A phenylalanine near the N terminus of the target, a putative thioesterase from Alphaproteobacteria, is touched by both interface helices of a 71-residue minibinder. Around it lies a largely nonpolar helical surface, and the site continues across a strand to an arginine-bearing loop. All structures and outcomes here are computed predictions, and none comes from an assay.

Target sequence: MYPFLRMTLVLRSEARKPPLGIFDTHQRSMLCLPSDADMFWEMNNGRILTFYDLGRVGLAQRTGLMRMLKAKGWGLVVAGSSVRYRARVRPFQRFDLRTRLLGWDARFIYLEQAMWRGDTACNHALLRNGVTERGRLVATDRVADAMGLSQVSPPLPNWVTRWTDADTARPWPPEV

Starting binder sequence: DNEEIFDLVFFYMRNQLMNAEHDVADDDDDADGADSFEALAALDKKARKLFRPLAKAISAILGEDYLHRFQ

Modelled complex:
Amino acid sequence: MYPFLRMTLVLRSEARKPPLGIFDTHQRSMLCLPSDADMFWEMNNGRILTFYDLGRVGLAQRTGLMRMLKAKGWGLVVAGSSVRYRARVRPFQRFDLRTRLLGWDARFIYLEQAMWRGDTACNHALLRNGVTERGRLVATDRVADAMGLSQVSPPLPNWVTRWTDADTARPWPPEV
Amino acid sequence: DNEEIFDLVFFYMRNQLMNAEHDVADDDDDADGADSFEALAALDKKARKLFRPLAKAISAILGEDYLHRFQ
């Protein structure tokens, strides 16, 4: 089950913090609980993605994005991700979840996220997100306008553009 | 504003149901997706039904009873 109770706590806690600029890094210290662990006593990759969702919710709350989406009746979807896993997070370990907007292309918004335990980077991800209206993508220049931002994105890092280039070669529908 | 937080949680859950009911579009070629007003109303009704068991627990975290907001 998606952790809506944890999301409620995140939103309440984040609402008391100062606003963030859209390009600021959102950071939140969180505790891995036994309920977050699998049978190997560690947070599995699926739960890591769920925590990433909470990080994006926190960023969206602090930047005003969530309020804008609700006002417009726009949805937010994950259109793709790429995750690197390097170290484990286990019950009762505290980690910093960090979330940052990298930029956008014509259709998608790109964020990076990571969990850190002290000086140890545990995982790192690229998140490709879309804004939707009635099941269709909203062009990112309209999203930028709604947020009061320049329509011109910061340059996407090379590692992001190489990923999107490689992804264009992936067939749809899948051959399996 | 705890009322706003309650509404945002519901809004986010409704967004998750929309994603679960339809594939994420990579481009703008799905003309029949979620453009029916009846389909959107059915999705909202489904979202309210699924959210209702959680609403009591969420209200307790926020310190007020928000169940009446489901009409």
């Amino acid at each position: 089950m998606y952790p809506f109770l944890r999301m409620t706590l995140v939103l309440r806690s984040e609402a008391r913090k100062p606003p963030l600029g859209i390009f600021d890094t959102h950071q939140r210290s969180m505790l891995c609980l036994p309920s977050d662990a699998d049978m190997f006593w560690e947070m599995n990759n699926g739960r890591i993605l769920t925590f990433y969702d909470l990080g994006r919710v926190g960023l969206a709350q602090r930047t005003g994005l969530m309020r804008m989406l609700k006002a417009k009746g726009w949805g937010l979807v994950v259109a793709g991700s790429s995750v690197r896993y390097r170290a484990r997070v286990r019950p009762f370990q505290r980690f910093d979840l960090r979330t940052r907007l990298l930029g956008w292309d014509a259709r998608f918004i790109y964020l990076e996220q990571a969990m850190w335990r002290g000086d140890t980077a545990c995982n790192h991800a690229l998140l490709r997100n879309g804004v939707t209206e009635r099941g269709r993508l909203v062009a990112t220049d309209r999203v930028a306008d709604a947020m009061g931002l320049s329509q011109v994105s910061p340059p996407l890092p090379n590692w992001v553009t190489r990923w999107t280039d490689a992804d264009t070669a992936r067939p749809w529908p899948p051959e399996v | 504003d705890n009322e706003e937080i309650f509404d945002l949680v519901f809004f986010y859950m409704r967004n998750q149901l929309m994603n679960a009911e339809h594939d994420v579009a990579d481009d703008d070629d799905d003309a029949d997706g979620a453009d029916s007003f009846e389909a959107l109303a059915a999705l909202d009704k489904k979202a309210r039904k699924l959210f209702r068991p959680l609403a009591k627990a969420i209200s307790a975290i926020l310190g007020e009873d928000y169940l009446h907001r489901f009409q």

Every edit is made to the binder, and each variant is compared with its parent, the best design up to that point.

## Variant 1: positions 54 and 58

How do Leu54Phe and Ile58Gln affect affinity for the target?

Result: Predicted affinity decreases, and the parent stays. In helix 2, binder Leu54 rests on target Phe4 and binder Ile58 on target Thr8. The variant cannot be placed reliably. Either the larger ring or the polar amide may fit this surface poorly.

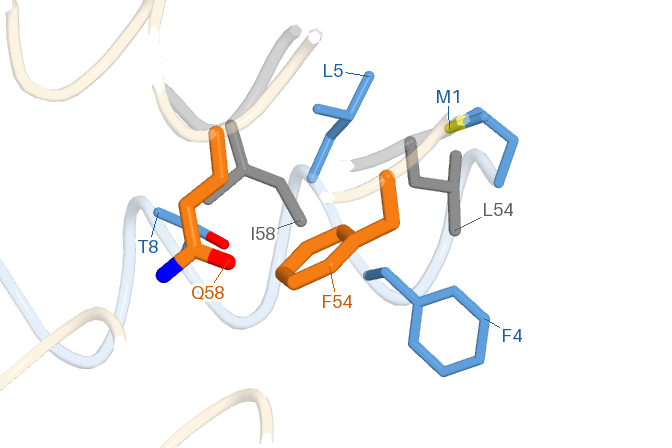
Leu54Phe and Ile58Gln near target Phe4, Leu5 and Thr8, with old side chains gray, new ones orange and target residues blue. Only one of the repeated predictions is pictured each time, with dashes for its possible hydrogen bonds; the text goes by what most predictions agree on, which may be fewer bonds.

## Variant 2: positions 7 and 8

Can Asp7Gln with Leu8Phe be regarded as beneficial for engaging the target?

Result: Yes, the pair is predicted to be beneficial, and this variant becomes the parent. In helix 1, binder Asp7 only grazes target Lys70, whereas Gln7 lies against it and forms a hydrogen bond. Binder Phe8 keeps leucine's contact with target Met66 and also reaches target Arg67 and Lys70, whose long carbon chains can support a ring. Either edit could account for the gain.

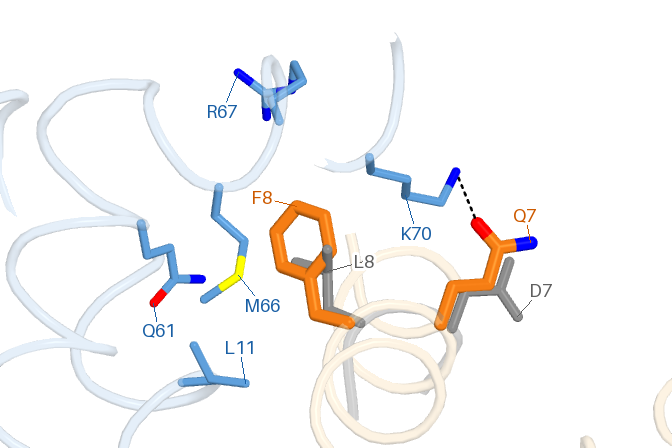
Leu8Phe and Asp7Gln beside target Met66, Arg67 and Lys70.

## Variant 3: positions 8 and 26

True or false: would Phe8Leu with Asp26Leu boost affinity?

Result: False; predicted affinity stays about level, and the parent is kept. Binder Leu8 loses touch with target Arg67. In the binder's loop, Leu26 trades a salt bridge to target Arg107 for nonpolar contact with target Phe108 and Leu137, keeping its backbone hydrogen bond. The effects may be small or may cancel.

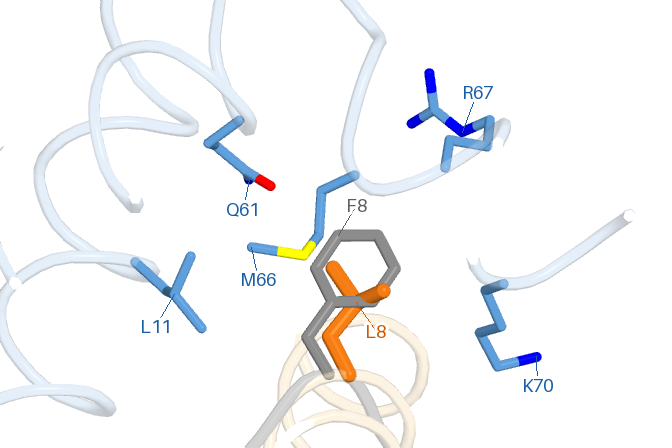
Phe8Leu with target Met66, Arg67 and Lys70.

## Variant 4: positions 9 and 61

Quick sanity check on Val9Met with Ile61Thr: gain, loss, or wash?

Result: A large predicted loss, so neither edit is kept. Binder Val9, in helix 1, sits against target Phe4 and Thr8, while binder Ile61, in helix 2, covers target Leu5, Thr8 and Leu9. No dependable pose emerges. Methionine may be too long, or threonine too small and polar for the leucine patch.

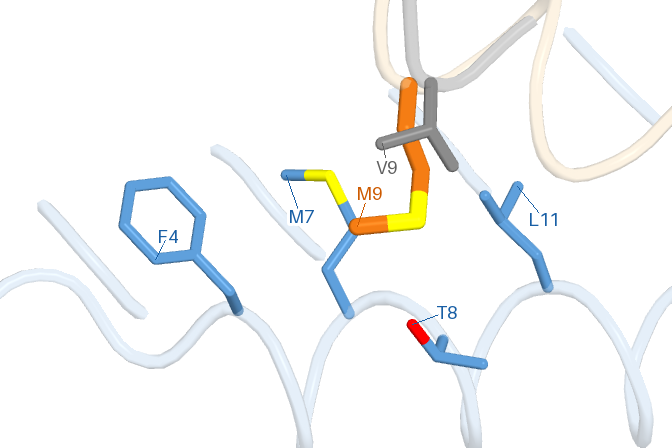
Val9Met among target Phe4, Met7, Thr8 and Leu11.

## Variant 5: positions 12 and 19

What effect do Tyr12Arg and Asn19Val have on affinity?

Result: Computed affinity decreases, and the parent stands. In helix 1, binder Tyr12 lies among target Phe4, Met7 and Val57 and hydrogen-bonds to target Asp53, while binder Asn19 meets target Val77. The variant's placement is uncertain. Arginine could pair with aspartate but may suit the nonpolar neighbours poorly, and losing the asparagine amide could also matter.

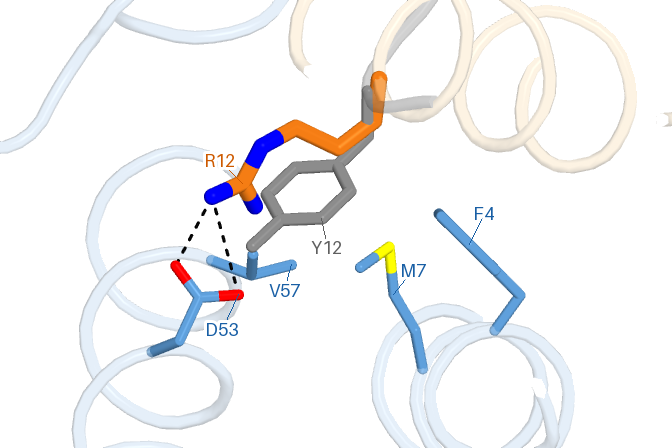
Tyr12Arg among target Phe4, Met7, Asp53 and Val57.

## Variant 6: position 32

Can Asp32Thr be regarded as beneficial?

Result: No, it is predicted to be inconsequential and is not carried forward. Neither side chain makes a lasting target contact from this loop position, which probably explains the indifference. Binder Tyr12 gains packing and a hydrogen bond with target Tyr2, without evident benefit.

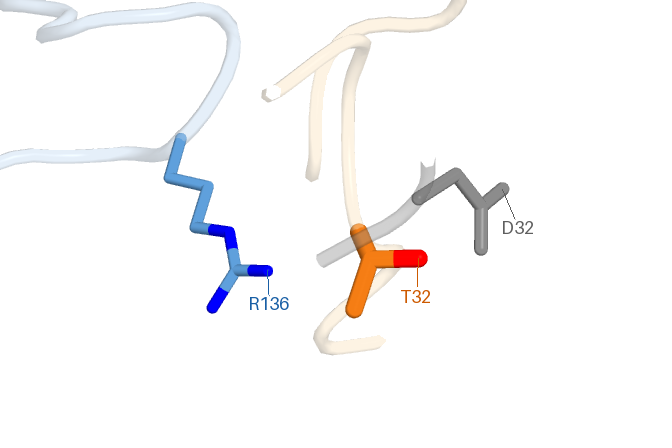
Asp32Thr near target Arg136, with the parent overlaid on the variant's pose.

## Variant 7: positions 9 and 11

True or false: would Val9Phe with Phe11Tyr raise affinity?

Result: False; predicted affinity falls sharply, and both edits are dropped. In the parent's helix 1, Val9 touches target Phe4 and Thr8, and binder Phe11 leans on target Lys70. The variant has no trustworthy pose. A ring may crowd valine's space, although the added hydroxyl at position 11 may share the blame.

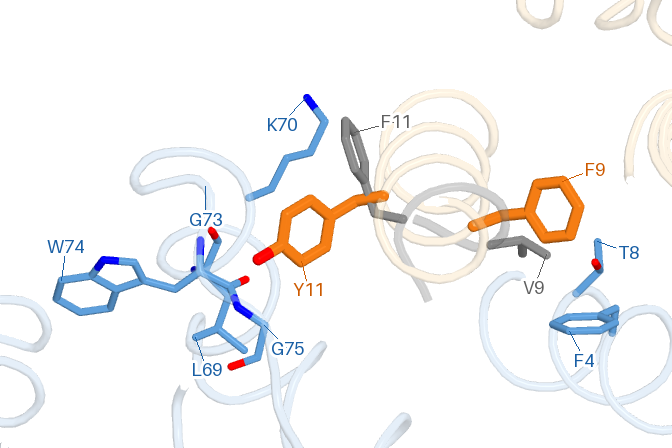
Val9Phe and Phe11Tyr overlaid on the parent's pose, near target Phe4, Thr8, Leu69 and Lys70.

## Variant 8: position 62

Quick check on Leu62His: gain, loss, or wash?

Result: A large computed loss, so leucine stays. Binder Leu62, in helix 2, nestles against target Thr8 and Arg12. With histidine, the binder cannot be placed with confidence. This single edit suggests that a flat, polar ring is a poor substitute for aliphatic packing here.

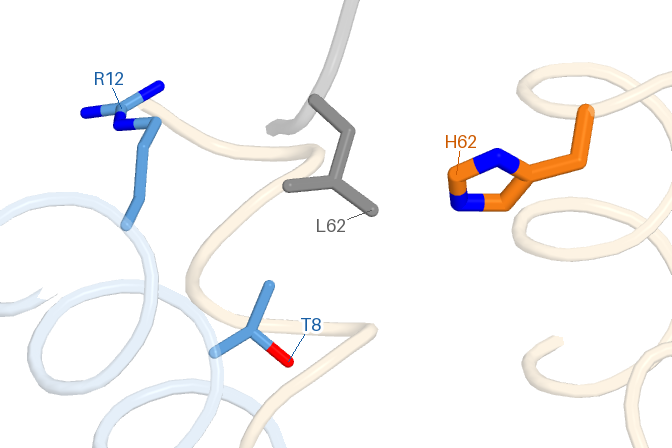
Leu62His overlaid on the parent's pose, beside target Thr8 and Arg12.

## Variant 9: position 30

How does Asp30Gln affect affinity?

Result: There is no discernible effect on predicted affinity, and the parent remains. Both side chains merely brush target Arg136 from the binder's loop, so the negative charge seems to contribute little. Binder Tyr12 again picks up contact with target Tyr2.

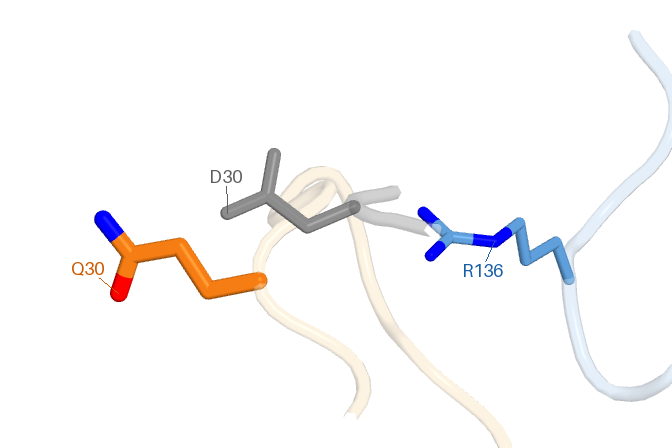
Asp30Gln near target Arg136.

## Variant 10: positions 8 and 57

Are Phe8Leu and Ala57Ile together beneficial for engagement?

Result: No, they are predicted to be detrimental and are set aside. Binder Phe8 spans target Met66, Arg67 and Lys70, and binder Ala57, in helix 2, touches target Leu5. The new contacts are unresolved. Since variant 3 tolerates Phe8Leu, crowding by isoleucine is the likelier cause, though neither edit is tested alone.

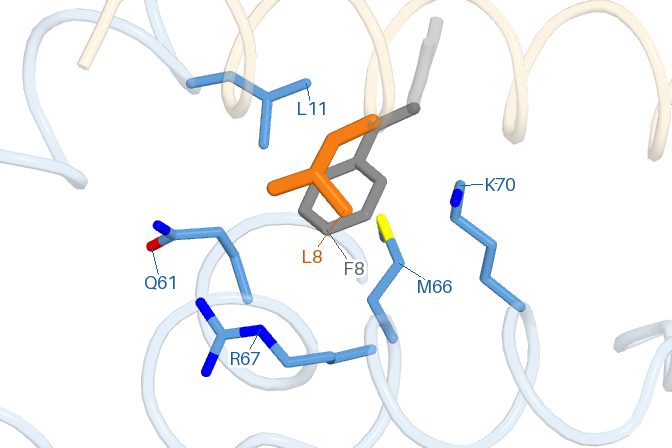
Phe8Leu beside target Gln61, Met66, Arg67 and Lys70.

## Variant 11: position 35

True or false: would Asp35Val boost affinity?

Result: True, predicted affinity rises greatly, making this the new parent. Binder Asp35, in the loop, already lies against target Arg134. Val35 keeps that contact and adds hydrogen bonds through its backbone, including to the arginine's own backbone. Branched valine may favor a loop shape that aligns these groups. Elsewhere, binder Met18 gains contact with target Arg134, binder Phe11 with target Met66, and binder Tyr12 with target Tyr2.

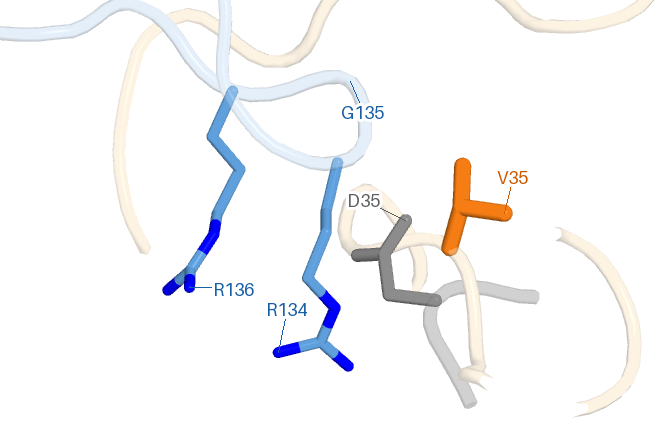
Asp35Val beside target Arg134, Gly135 and Arg136.

## Variant 12: positions 24, 25 and 61

Val24Glu, Ala25Gly and Ile61His together: gain, loss, or wash?

Result: A large predicted loss, and the parent is retained. In the loop, binder Val24 contacts target Val77, Thr132 and Leu137, while binder Ala25 touches target Arg136 and pairs backbones with target Gly135. Binder Ile61 covers the target's leucine patch. With no reliable new pose, a buried charge, a looser loop and a polar ring on that patch are all possible causes.

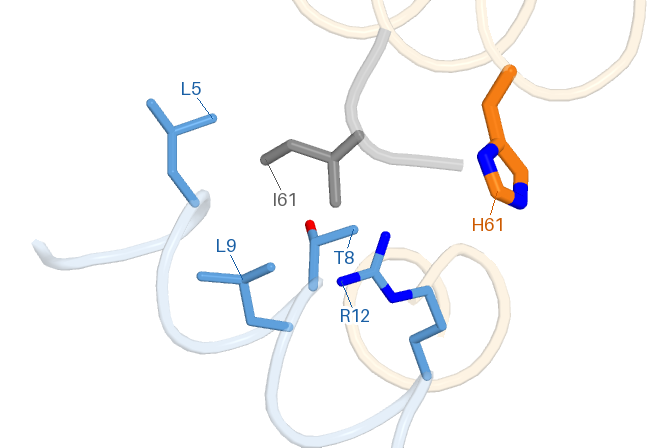
Ile61His overlaid on the parent's pose, among target Leu5, Thr8, Leu9 and Arg12.

## Variant 13: position 26

What does Asp26Leu alone do to affinity?

Result: Modelled affinity shows no discernible change, so the parent stays. Binder Leu26 gives up the salt bridge to target Arg107 for a backbone hydrogen bond to it and packing against target Phe108 and Leu137. Binder Val24 meanwhile loses target Leu137. The exchange appears roughly even.

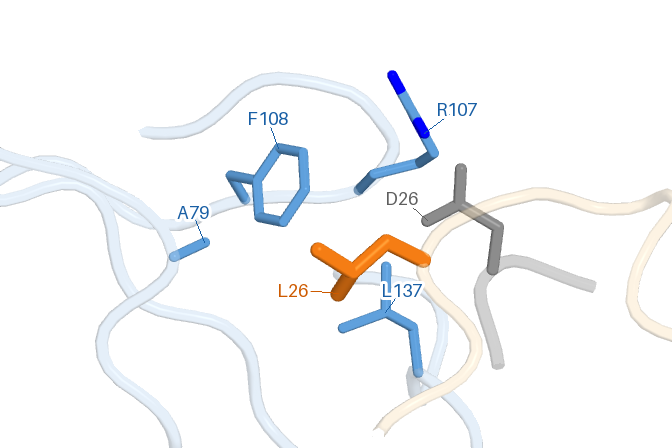
Asp26Leu near target Arg107, Phe108 and Leu137.

## Variant 14: positions 13, 26 and 37

Can Met13Phe, Asp26Leu and Phe37Glu be regarded as beneficial together?

Result: Yes, they are predicted to be beneficial, and all three pass into the new parent. In helix 1, binder Phe13 replaces methionine against target Phe4, bringing two rings together. In helix 2, binder Glu37 turns a packing contact with target Arg134 into a salt bridge. Binder Leu26 again touches target Leu137, and several contacts shift elsewhere. Because Asp26Leu alone is neutral, the gain probably involves one or both of the other edits.

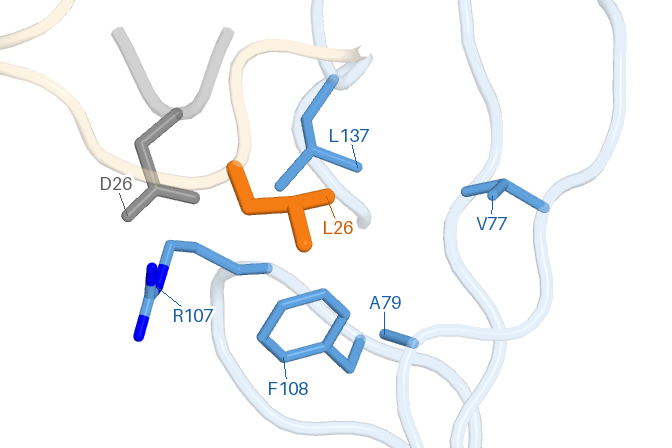
Asp26Leu with target Val77, Arg107, Phe108 and Leu137.

## Variant 15: position 9

True or false: would Val9Leu strengthen binding?

Result: False; predicted affinity goes down, and valine stays. Binder Leu9 keeps target Met7 and Thr8 but exchanges target Phe4 for Leu11. Nearby, binder Tyr12 gains target Phe4 but loses target Met66 and its hydrogen bond to target Asp53. One extra carbon seems enough to disturb the fit, consistent with the losses in variants carrying methionine or phenylalanine here.

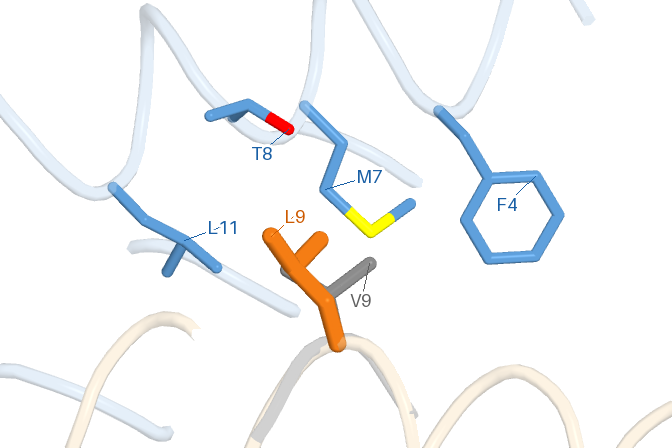
Val9Leu among target Phe4, Met7, Thr8 and Leu11.

## Variant 16: positions 7, 12 and 37

Quick sanity check on Gln7Asp, Tyr12Glu and Glu37Pro: gain, loss, or wash?

Result: A large computed loss, and none is kept. In the parent, Gln7 meets target Lys70, binder Tyr12 bonds to target Asp53 amid nonpolar residues, and binder Glu37 pairs with target Arg134. The variant finds no convincing pose. Glutamate at position 12 may repel the target's aspartate, while proline cannot form the salt bridge, but the individual effects cannot be separated.

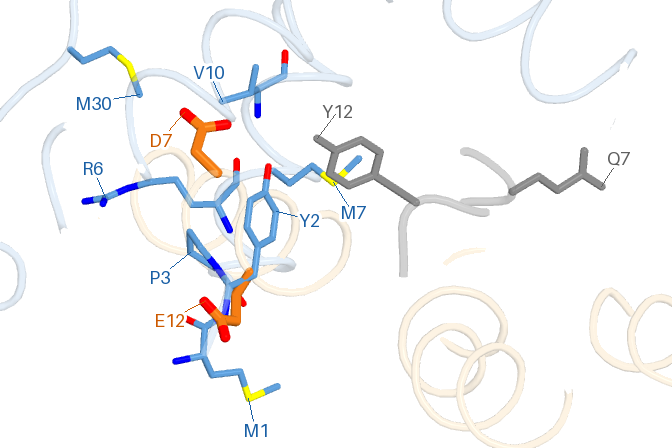
Tyr12Glu and Gln7Asp overlaid on the parent's pose, with target Tyr2, Arg6 and Met7.

## Variant 17: positions 35 and 57

How do Val35Glu and Ala57Trp affect affinity?

Result: Predicted affinity decreases steeply, leaving the parent in place. Binder Val35 holds target Arg134, and binder Ala57 abuts target Leu5. The variant's contacts cannot be established. Tryptophan may be too bulky, echoing variant 10, and glutamate may undo the advantage that valine has over aspartate.

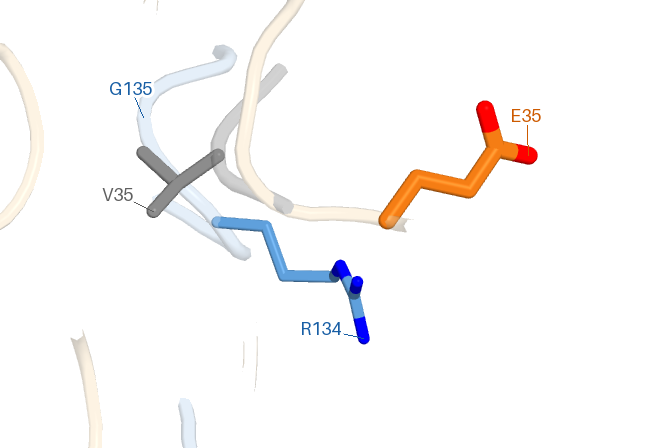
Val35Glu overlaid on the parent's pose, beside target Arg134 and Gly135.

## What this target wants

Variant 14 is the best design overall, with predicted binding far better than the start's. It carries Asp7Gln, Leu8Phe, Met13Phe, Asp26Leu, Asp35Val and Phe37Glu, and its interface is modelled with confidence.

Final binder sequence: DNEEIFQFVFFYFRNQLMNAEHDVALDDDDADGAVSEEALAALDKKARKLFRPLAKAISAILGEDYLHRFQ

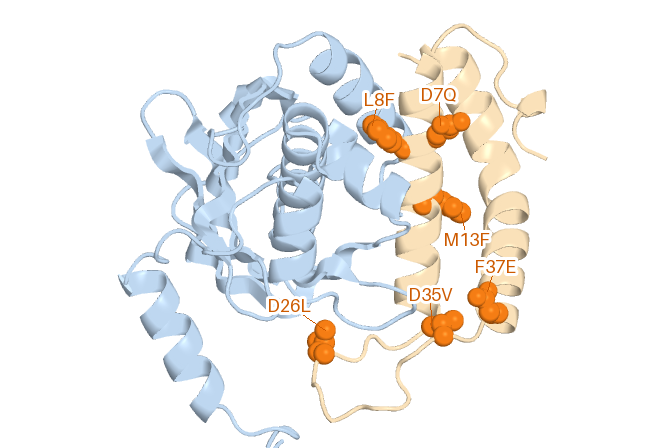
The whole final complex, with the target pale blue, the binder pale orange and side chains that differ from the start as orange spheres.

On binder helix 1, the predictions favor a compact valine at position 9 and a tyrosine at 12, which combines nonpolar packing with a hydrogen bond to target Asp53. Binder Gln7 and Phe8 near target Lys70, and binder Phe13 against target Phe4, are favored as parts of combined edits. On helix 2, the preference is for aliphatic Leu54, Ile58, Ile61 and Leu62 and a small Ala57, all facing the target's N-terminal helix, though only position 62 is tested alone.

At target Arg134, the clearest predicted gain comes from binder Val35 with its backbone hydrogen bonds, and binder Glu37 supplies a salt bridge alongside. Binder Val24 covers target Val77, while the substitutions tried at loop positions 26, 30 and 32 make little difference.

The predictions argue against extra bulk at binder positions 9 and 57, polar replacements on helix 2's aliphatic face, and charge at 12 or 24. They also disfavor an acid at 35, even with a target arginine close by.